User: What are the target and the starting design, and how do they fit together?
The target is polyhydroxyalkanoic acid synthase from Comamonas, possibly a single domain: MSQILIERQHALGLPVVRQHAQTWASKASDKFGVQCRYEAGDQQDVLHFEGNGIEGQLHVTETQLRLQAQLGFLAAMFQDQIEAKLNAQFDEMLQAA
The starting binder is a nanobody: QVQLVESGGGLVQAGGSLRLSCAASGFTFSSYSMWWYRQAPGKEREWVAAITSDGGSTWYADSVKGRFTISRDNAKNTVYLQMNSLKPEDTAVYYCNVVVRTSSGRYVDYWGQGTQVTVSA

Computed backbone of the complex, before any changes:
Amino acid sequence: MSQILIERQHALGLPVVRQHAQTWASKASDKFGVQCRYEAGDQQDVLHFEGNGIEGQLHVTETQLRLQAQLGFLAAMFQDQIEAKLNAQFDEMLQAA
Amino acid sequence: QVQLVESGGGLVQAGGSLRLSCAASGFTFSSYSMWWYRQAPGKEREWVAAITSDGGSTWYADSVKGRFTISRDNAKNTVYLQMNSLKPEDTAVYYCNVVVRTSSGRYVDYWGQGTQVTVSA
């Protein structure tokens, strides 16, 4: 069983990063063929995703993004490239202006 | 410099077939997994298929599994997408893609210009 863990700090604040995370959810749904469900909370939002042998969560707070994903057998063959694509997307998401 | 050039798109009737090619240069092709994506009008670019660097494993989006086949020829620096049993929903611009780690340690997605596939009812 293969796992991806990505943690990022940010200074955007929850209202701004929430908008970016919801936009990312739409892109991730298409880019990885996953279904996403976004749950907004008081101090933390959670985005759940699953599909095409990928499942996991993105936790969104005032100062942090934390992604945990489990990869099925076929997806795991591409783990380095999936992680690279995710890191590039998070770089873009966290770009303030 | 990385270059990816797609070809083989066209107009085809539903139920038909097309074979797309992507010629790659500017990186060590045999060391990288290659990916196909597509983008329908008004939609985000979506993943279609991937193939490992040696061609040993392939991975498909559920929407194309059983109809599309990705392959590669490392001697020709070319990745292919065989598309069978085409549906109007497959109408899109098709892109090949690679993620390369640069000397600075950054990961960069490279995309071709794309090739148009139109499937008529």

Reply: All structures and effects here are computed, and none is confirmed by experiment. Numbering is sequential along each chain, without an antibody scheme.

The nanobody lies against a helical stretch of the target. Binder S33, W35, A50, T52 and W59 surround target F78, while binder N97, V99 and D109 meet target K85. The binder's framework reaches target D30, K31 and N52.

User: The first design is Y32A/S33Y/Y107L. Binder Y32 grazes target Q81, S33 rests against F78 and Q81, and Y107 against A84. How would you characterise the effect?

Reply: Strongly unfavourable: predicted binding suffers, and no reliable pose emerges. Tyrosine may be too bulky beside target F78, though the other substitutions could also be responsible.

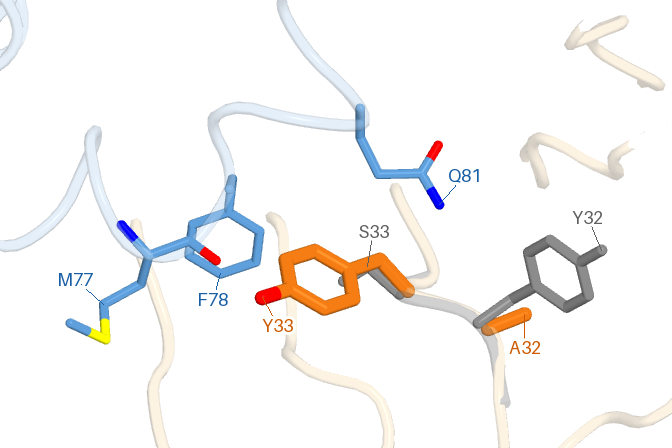
Binder S33Y and Y32A are overlaid on the earlier pose near target M77, F78 and Q81, with old side chains gray, new ones orange and target residues blue. Throughout, dashed lines are the polar contacts of just the one model drawn; only those that persist from model to model count as bonds in the text.

User: S33R/I51V/Y107L changes binder S33 and Y107 again, plus I51, which brushes target F78. Where does it stand relative to the starting design?

Reply: Far behind in the prediction, with no trustworthy placement. Arginine could crowd target F78, but this design also shares Y107L with the previous one, so the cause is unclear.

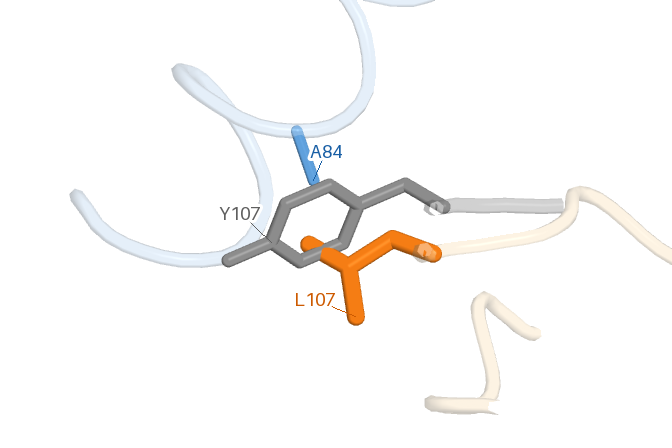
Binder Y107L is overlaid on the earlier pose beside target A84.

User: Binder W35 lies against target F78, Q81 and K85, and T52 against F78. Might W35F/T52S be expected to bind more poorly?

Reply: Yes, poorer binding is expected. Binder S52 still meets target F78, but F35 keeps only Q81. With these neighbours, the smaller ring probably leaves space unfilled.

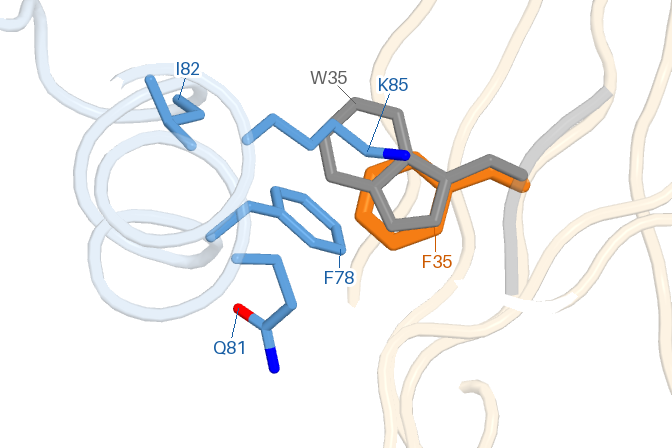
Binder W35F is shown with target F78, Q81, I82 and K85.

User: Is Y32N/T52W/V99A predicted to make a better or a worse binder? Binder Y32 skims target Q81, T52 contacts F78, and V99 leans on K85.

Reply: A much worse one, by prediction, with no dependable pose. Tryptophan may not fit against target F78, and alanine offers less surface to the hydrocarbon stem of K85.

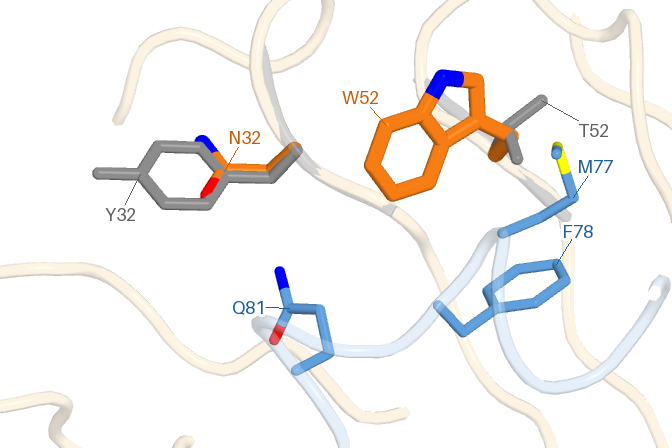
Binder T52W and Y32N are overlaid on the earlier pose near target M77, F78 and Q81.

User: So if I introduce F29V/Y32N/T52W, does modelled binding go down? Binder F29 has no lasting target contact, while Y32 and T52 sit by target Q81 and F78.

Reply: Yes, predicted binding drops sharply, and the pose is again uncertain. Keeping binder V99 is not enough, which casts suspicion on the shared Y32N/T52W pair without separating them.

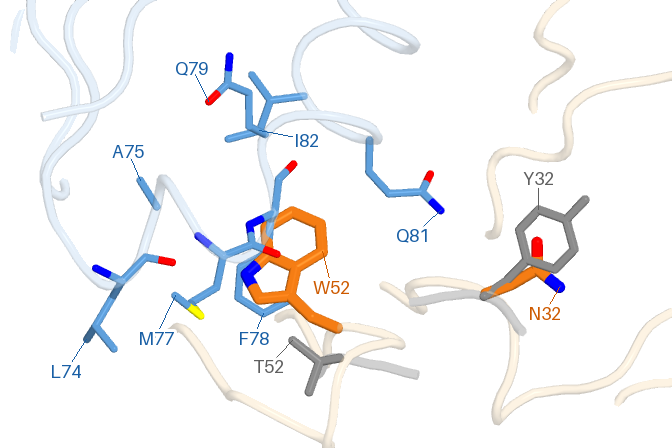
Binder T52W and Y32N are overlaid on the earlier pose around target M77, F78, Q81 and I82.

User: Binder S33 touches target F78 and Q81, I51 grazes F78, and N97 hydrogen-bonds to K85. What is the effect of S33W/I51M/N97E?

Reply: Very unfavourable for modelled binding, with no convincing pose. Glutamate could in principle pair with target K85, but bulk at binder position 33 may prevent the surfaces from meeting.

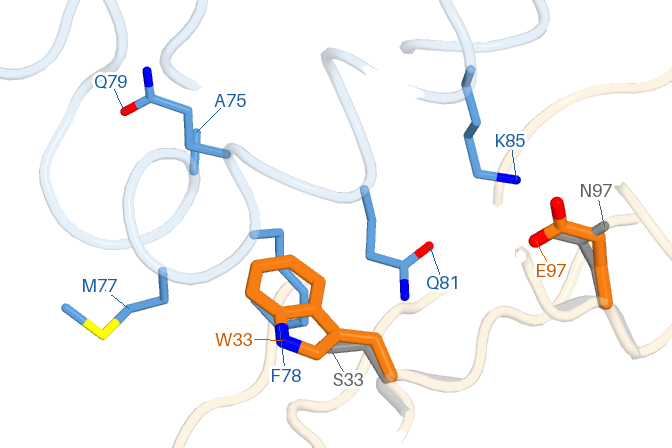
Binder S33W and N97E are overlaid on the earlier pose near target F78, Q81 and K85.

User: Where does T58L/N97G/Y107K/D109L stand? Binder T58 brushes target L74 and F78, Y107 covers A84, and N97 and D109 hold K85 by a hydrogen bond and a salt bridge.

Reply: It is predicted far behind the starting design and cannot be placed reliably. Target K85 loses its polar partners and may gain a repelling lysine nearby, which could explain this.

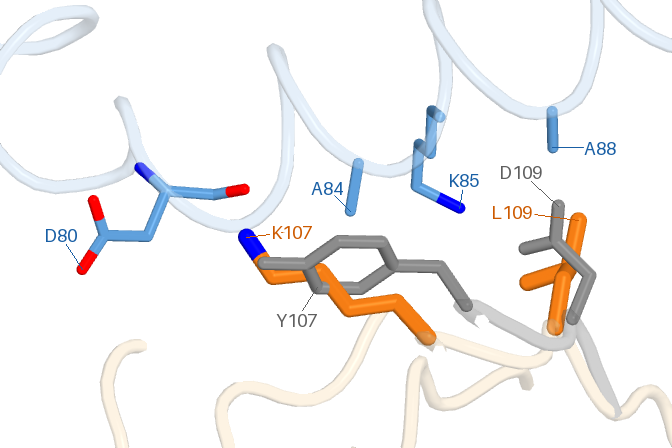
Binder Y107K and D109L are overlaid on the earlier pose near target D80, A84, K85 and A88.

User: Binder Y32 and I51 only graze target Q81 and F78, respectively. Is Y32F/I51G predicted to bind more poorly?

Reply: No, it should bind better according to the prediction, and it becomes the current lead. Both positions remain marginal contacts. Elsewhere, binder W35 gains target I82, Y107 gains A88, and V99 makes a backbone hydrogen bond to Q81. The binder's W59 hydrogen bond to target N52 and D109 salt bridge to K85 disappear. The pair probably acts indirectly, letting the binder settle differently.

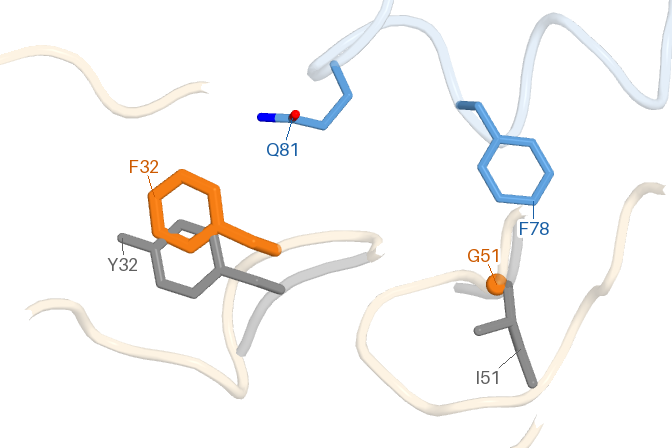
Binder Y32F and I51G are shown with target F78 and Q81.

User: In the current lead, binder F32 and V98 skim target Q81, G51 skims F78, and V99 bonds to Q81 and touches A84 and K85. Is F32S/G51A/V98P/V99I better or worse?

Reply: It is a worse binder in the model. Binder S32 and P98 have no steady contact, A51 stays marginal, and I99 meets target Q81 and K85 without the hydrogen bond. Proline may distort CDR3, and the returning D109 salt bridge apparently cannot compensate.

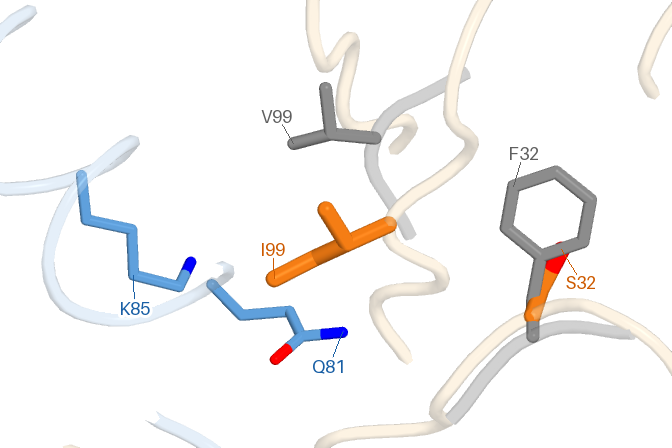
Binder V99I and F32S are shown with target Q81 and K85, the old binder overlaid on the new pose.

User: Binder W35 now spans target F78, Q81, I82 and K85, and A50 touches F78. If I introduce W35F/A50I, does predicted binding go down?

Reply: Yes, computed binding drops. Binder I50 reaches target F78 and Q81, but F35 contacts only target F32 and K85. The added bulk at position 50 seems insufficient here to offset the smaller ring.

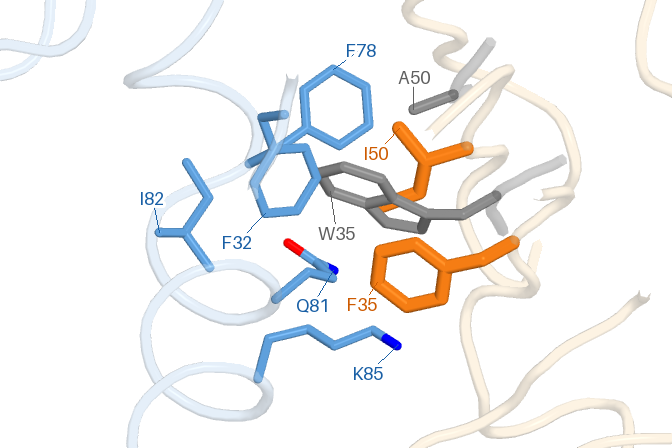
Binder W35F and A50I are shown with target F32, F78, Q81, I82 and K85.

User: How would you characterise W35F/V99I? It changes that same tryptophan and binder V99, which lies along target Q81, A84 and K85.

Reply: Unfavourable: predicted binding suffers. Binder F35 misses target I82, I99 keeps the valine's neighbours without its hydrogen bond, and framework bonds to target D30 and K31 vanish. The interface may be looser overall.

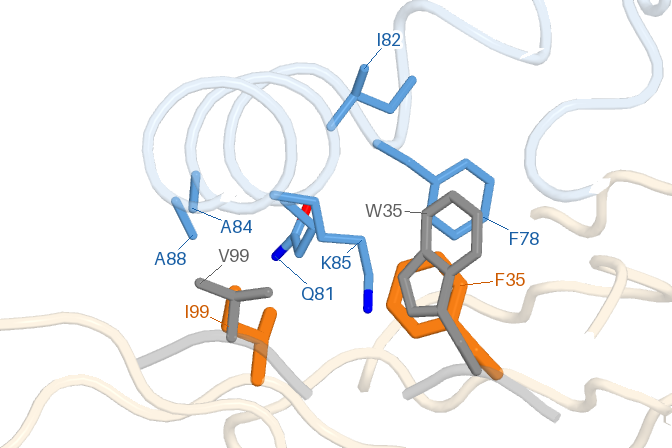
Binder W35F and V99I are shown with target F78, Q81, I82, A84 and K85.

User: Binder F32 brushes target Q81, A50 contacts F78, and T52 contacts M77 and F78. Where does F32N/A50I/T52S stand?

Reply: Behind the current lead, as modelled. Binder I50 reaches target F78 and Q81, but N32 and S52 contribute little contact, and W35 loses F78 and I82. Isoleucine may compete with the tryptophan for space.

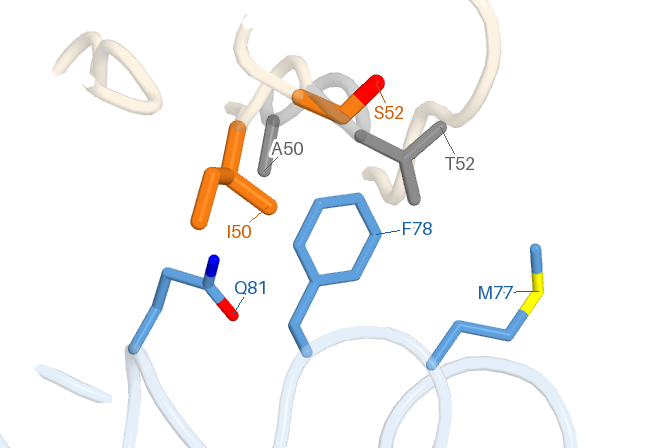
Binder A50I and T52S are shown with target M77, F78 and Q81.

User: Might T52V/W59A/N97D/V99Y be expected to bind more poorly? Binder W59 covers target N52, I54, L74, A75, F78 and I82. T52 meets M77 and F78, while N97 and V99 adjoin K85.

Reply: Yes, far poorer binding is expected, and no credible pose remains. Removing the broad tryptophan from that largely hydrophobic patch is a plausible cause, though it is not tested alone.

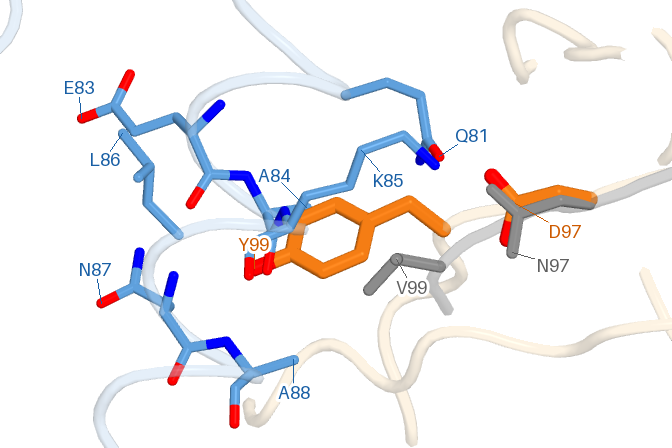
Binder V99Y and N97D are overlaid on the earlier pose near target Q81, A84, K85 and A88.

User: Is W35F/A50I/V99I expected to give a better or a worse binder? Binder W35 and A50 share target F78, and W35 and V99 share Q81 and K85.

Reply: A better one by prediction, and it becomes the current lead. Binder F35 meets target F32, Q81 and K85, I50 meets F78 and Q81, and I99 meets A84 and K85. Binder Y37 gains a hydrogen bond to target K85, and W47 reaches target F32.

W35F fares worse with either isoleucine alone, so the substitutions appear to cooperate. Together, the larger aliphatic side chains probably fill out the interface around the smaller ring.

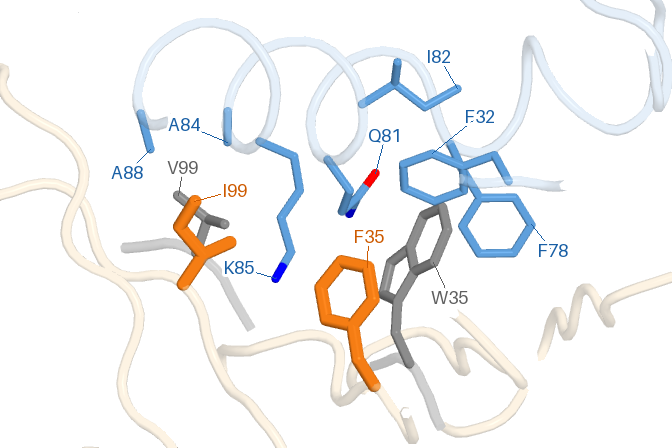
Binder W35F and V99I are shown with target F32, F78, Q81, A84 and K85.

User: Binder S31 and S104 make no lasting target contact, T52 touches target F78, and T58 grazes L74 and F78. With S31T/T52S/T58A/S104T, does computed binding go down?

Reply: No, predicted binding goes up, making this the current lead. The substituted positions keep essentially the same contacts, and binder S33 loses a hydrogen bond to target Q81. The contacts do not explain the gain, and no single substitution can take credit.

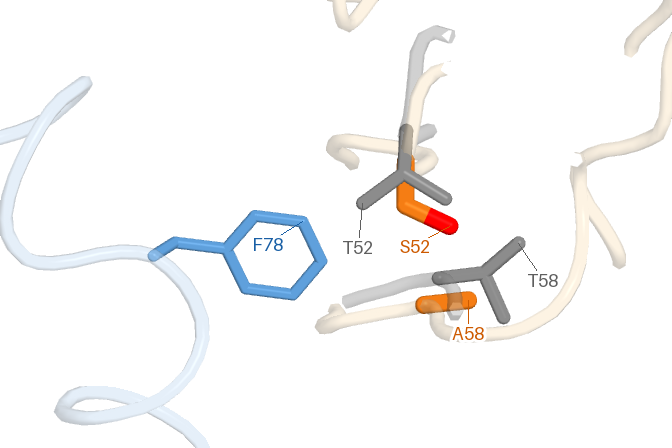
Binder T52S and T58A are shown with target F78.

User: Binder I50 rests on target F78 and Q81, and A58 skims L74 and F78. What is the effect of I50A/A58T?

Reply: Strongly unfavourable for predicted binding. Binder A50 keeps only target F78, while T58 remains marginal. Binder F35 loses target F32, R45 loses its salt bridge to D30, and W47 its backbone bond to S29. Isoleucine probably supports the whole arrangement, although both reversions could contribute.

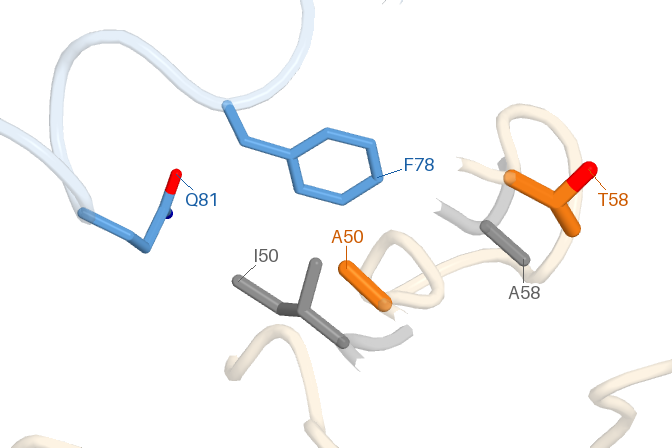
Binder I50A and A58T are shown with target F78 and Q81.

User: Which design is best overall?

Reply: The one carrying Y32F/I51G, W35F/A50I/V99I and S31T/T52S/T58A/S104T. It has a confidently modelled interface and is predicted to bind far better than the starting design.
Its sequence is: QVQLVESGGGLVQAGGSLRLSCAASGFTFSTFSMFWYRQAPGKEREWVAIGSSDGGSAWYADSVKGRFTISRDNAKNTVYLQMNSLKPEDTAVYYCNVIVRTSTGRYVDYWGQGTQVTVSA

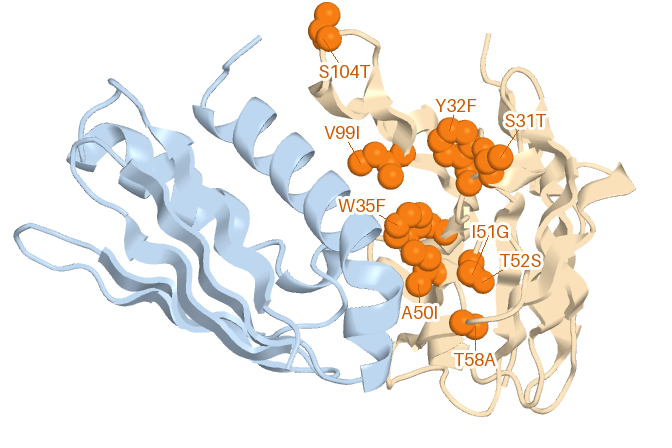
The final complex shows the target in pale blue and the binder in pale orange, with side chains that differ from the start as orange spheres.

User: What does this target want from a binder?

Reply: The predictions favor hydrophobic cover around target F78, with binder W59 spanning the surrounding patch, I50 beside the ring, and small residues at 33 and 52. Binder F35, I50 and I99 are favored as a set, linking target F32, F78, Q81, A84 and K85.

Target K85 suits nonpolar contact along its stem and polar partners at its tip, supplied by binder Y37, N97 and D109. At the edges, binder R45 and R106 pair with target D30 and D91, and Y107 covers A84 and N87.

The predictions discourage bulky residues at binder positions 33 and 52, replacing W59, N97 or Y107, and using F35 without both isoleucines. These warnings all come from combined substitutions, so they point to likely risks without establishing each residue's role.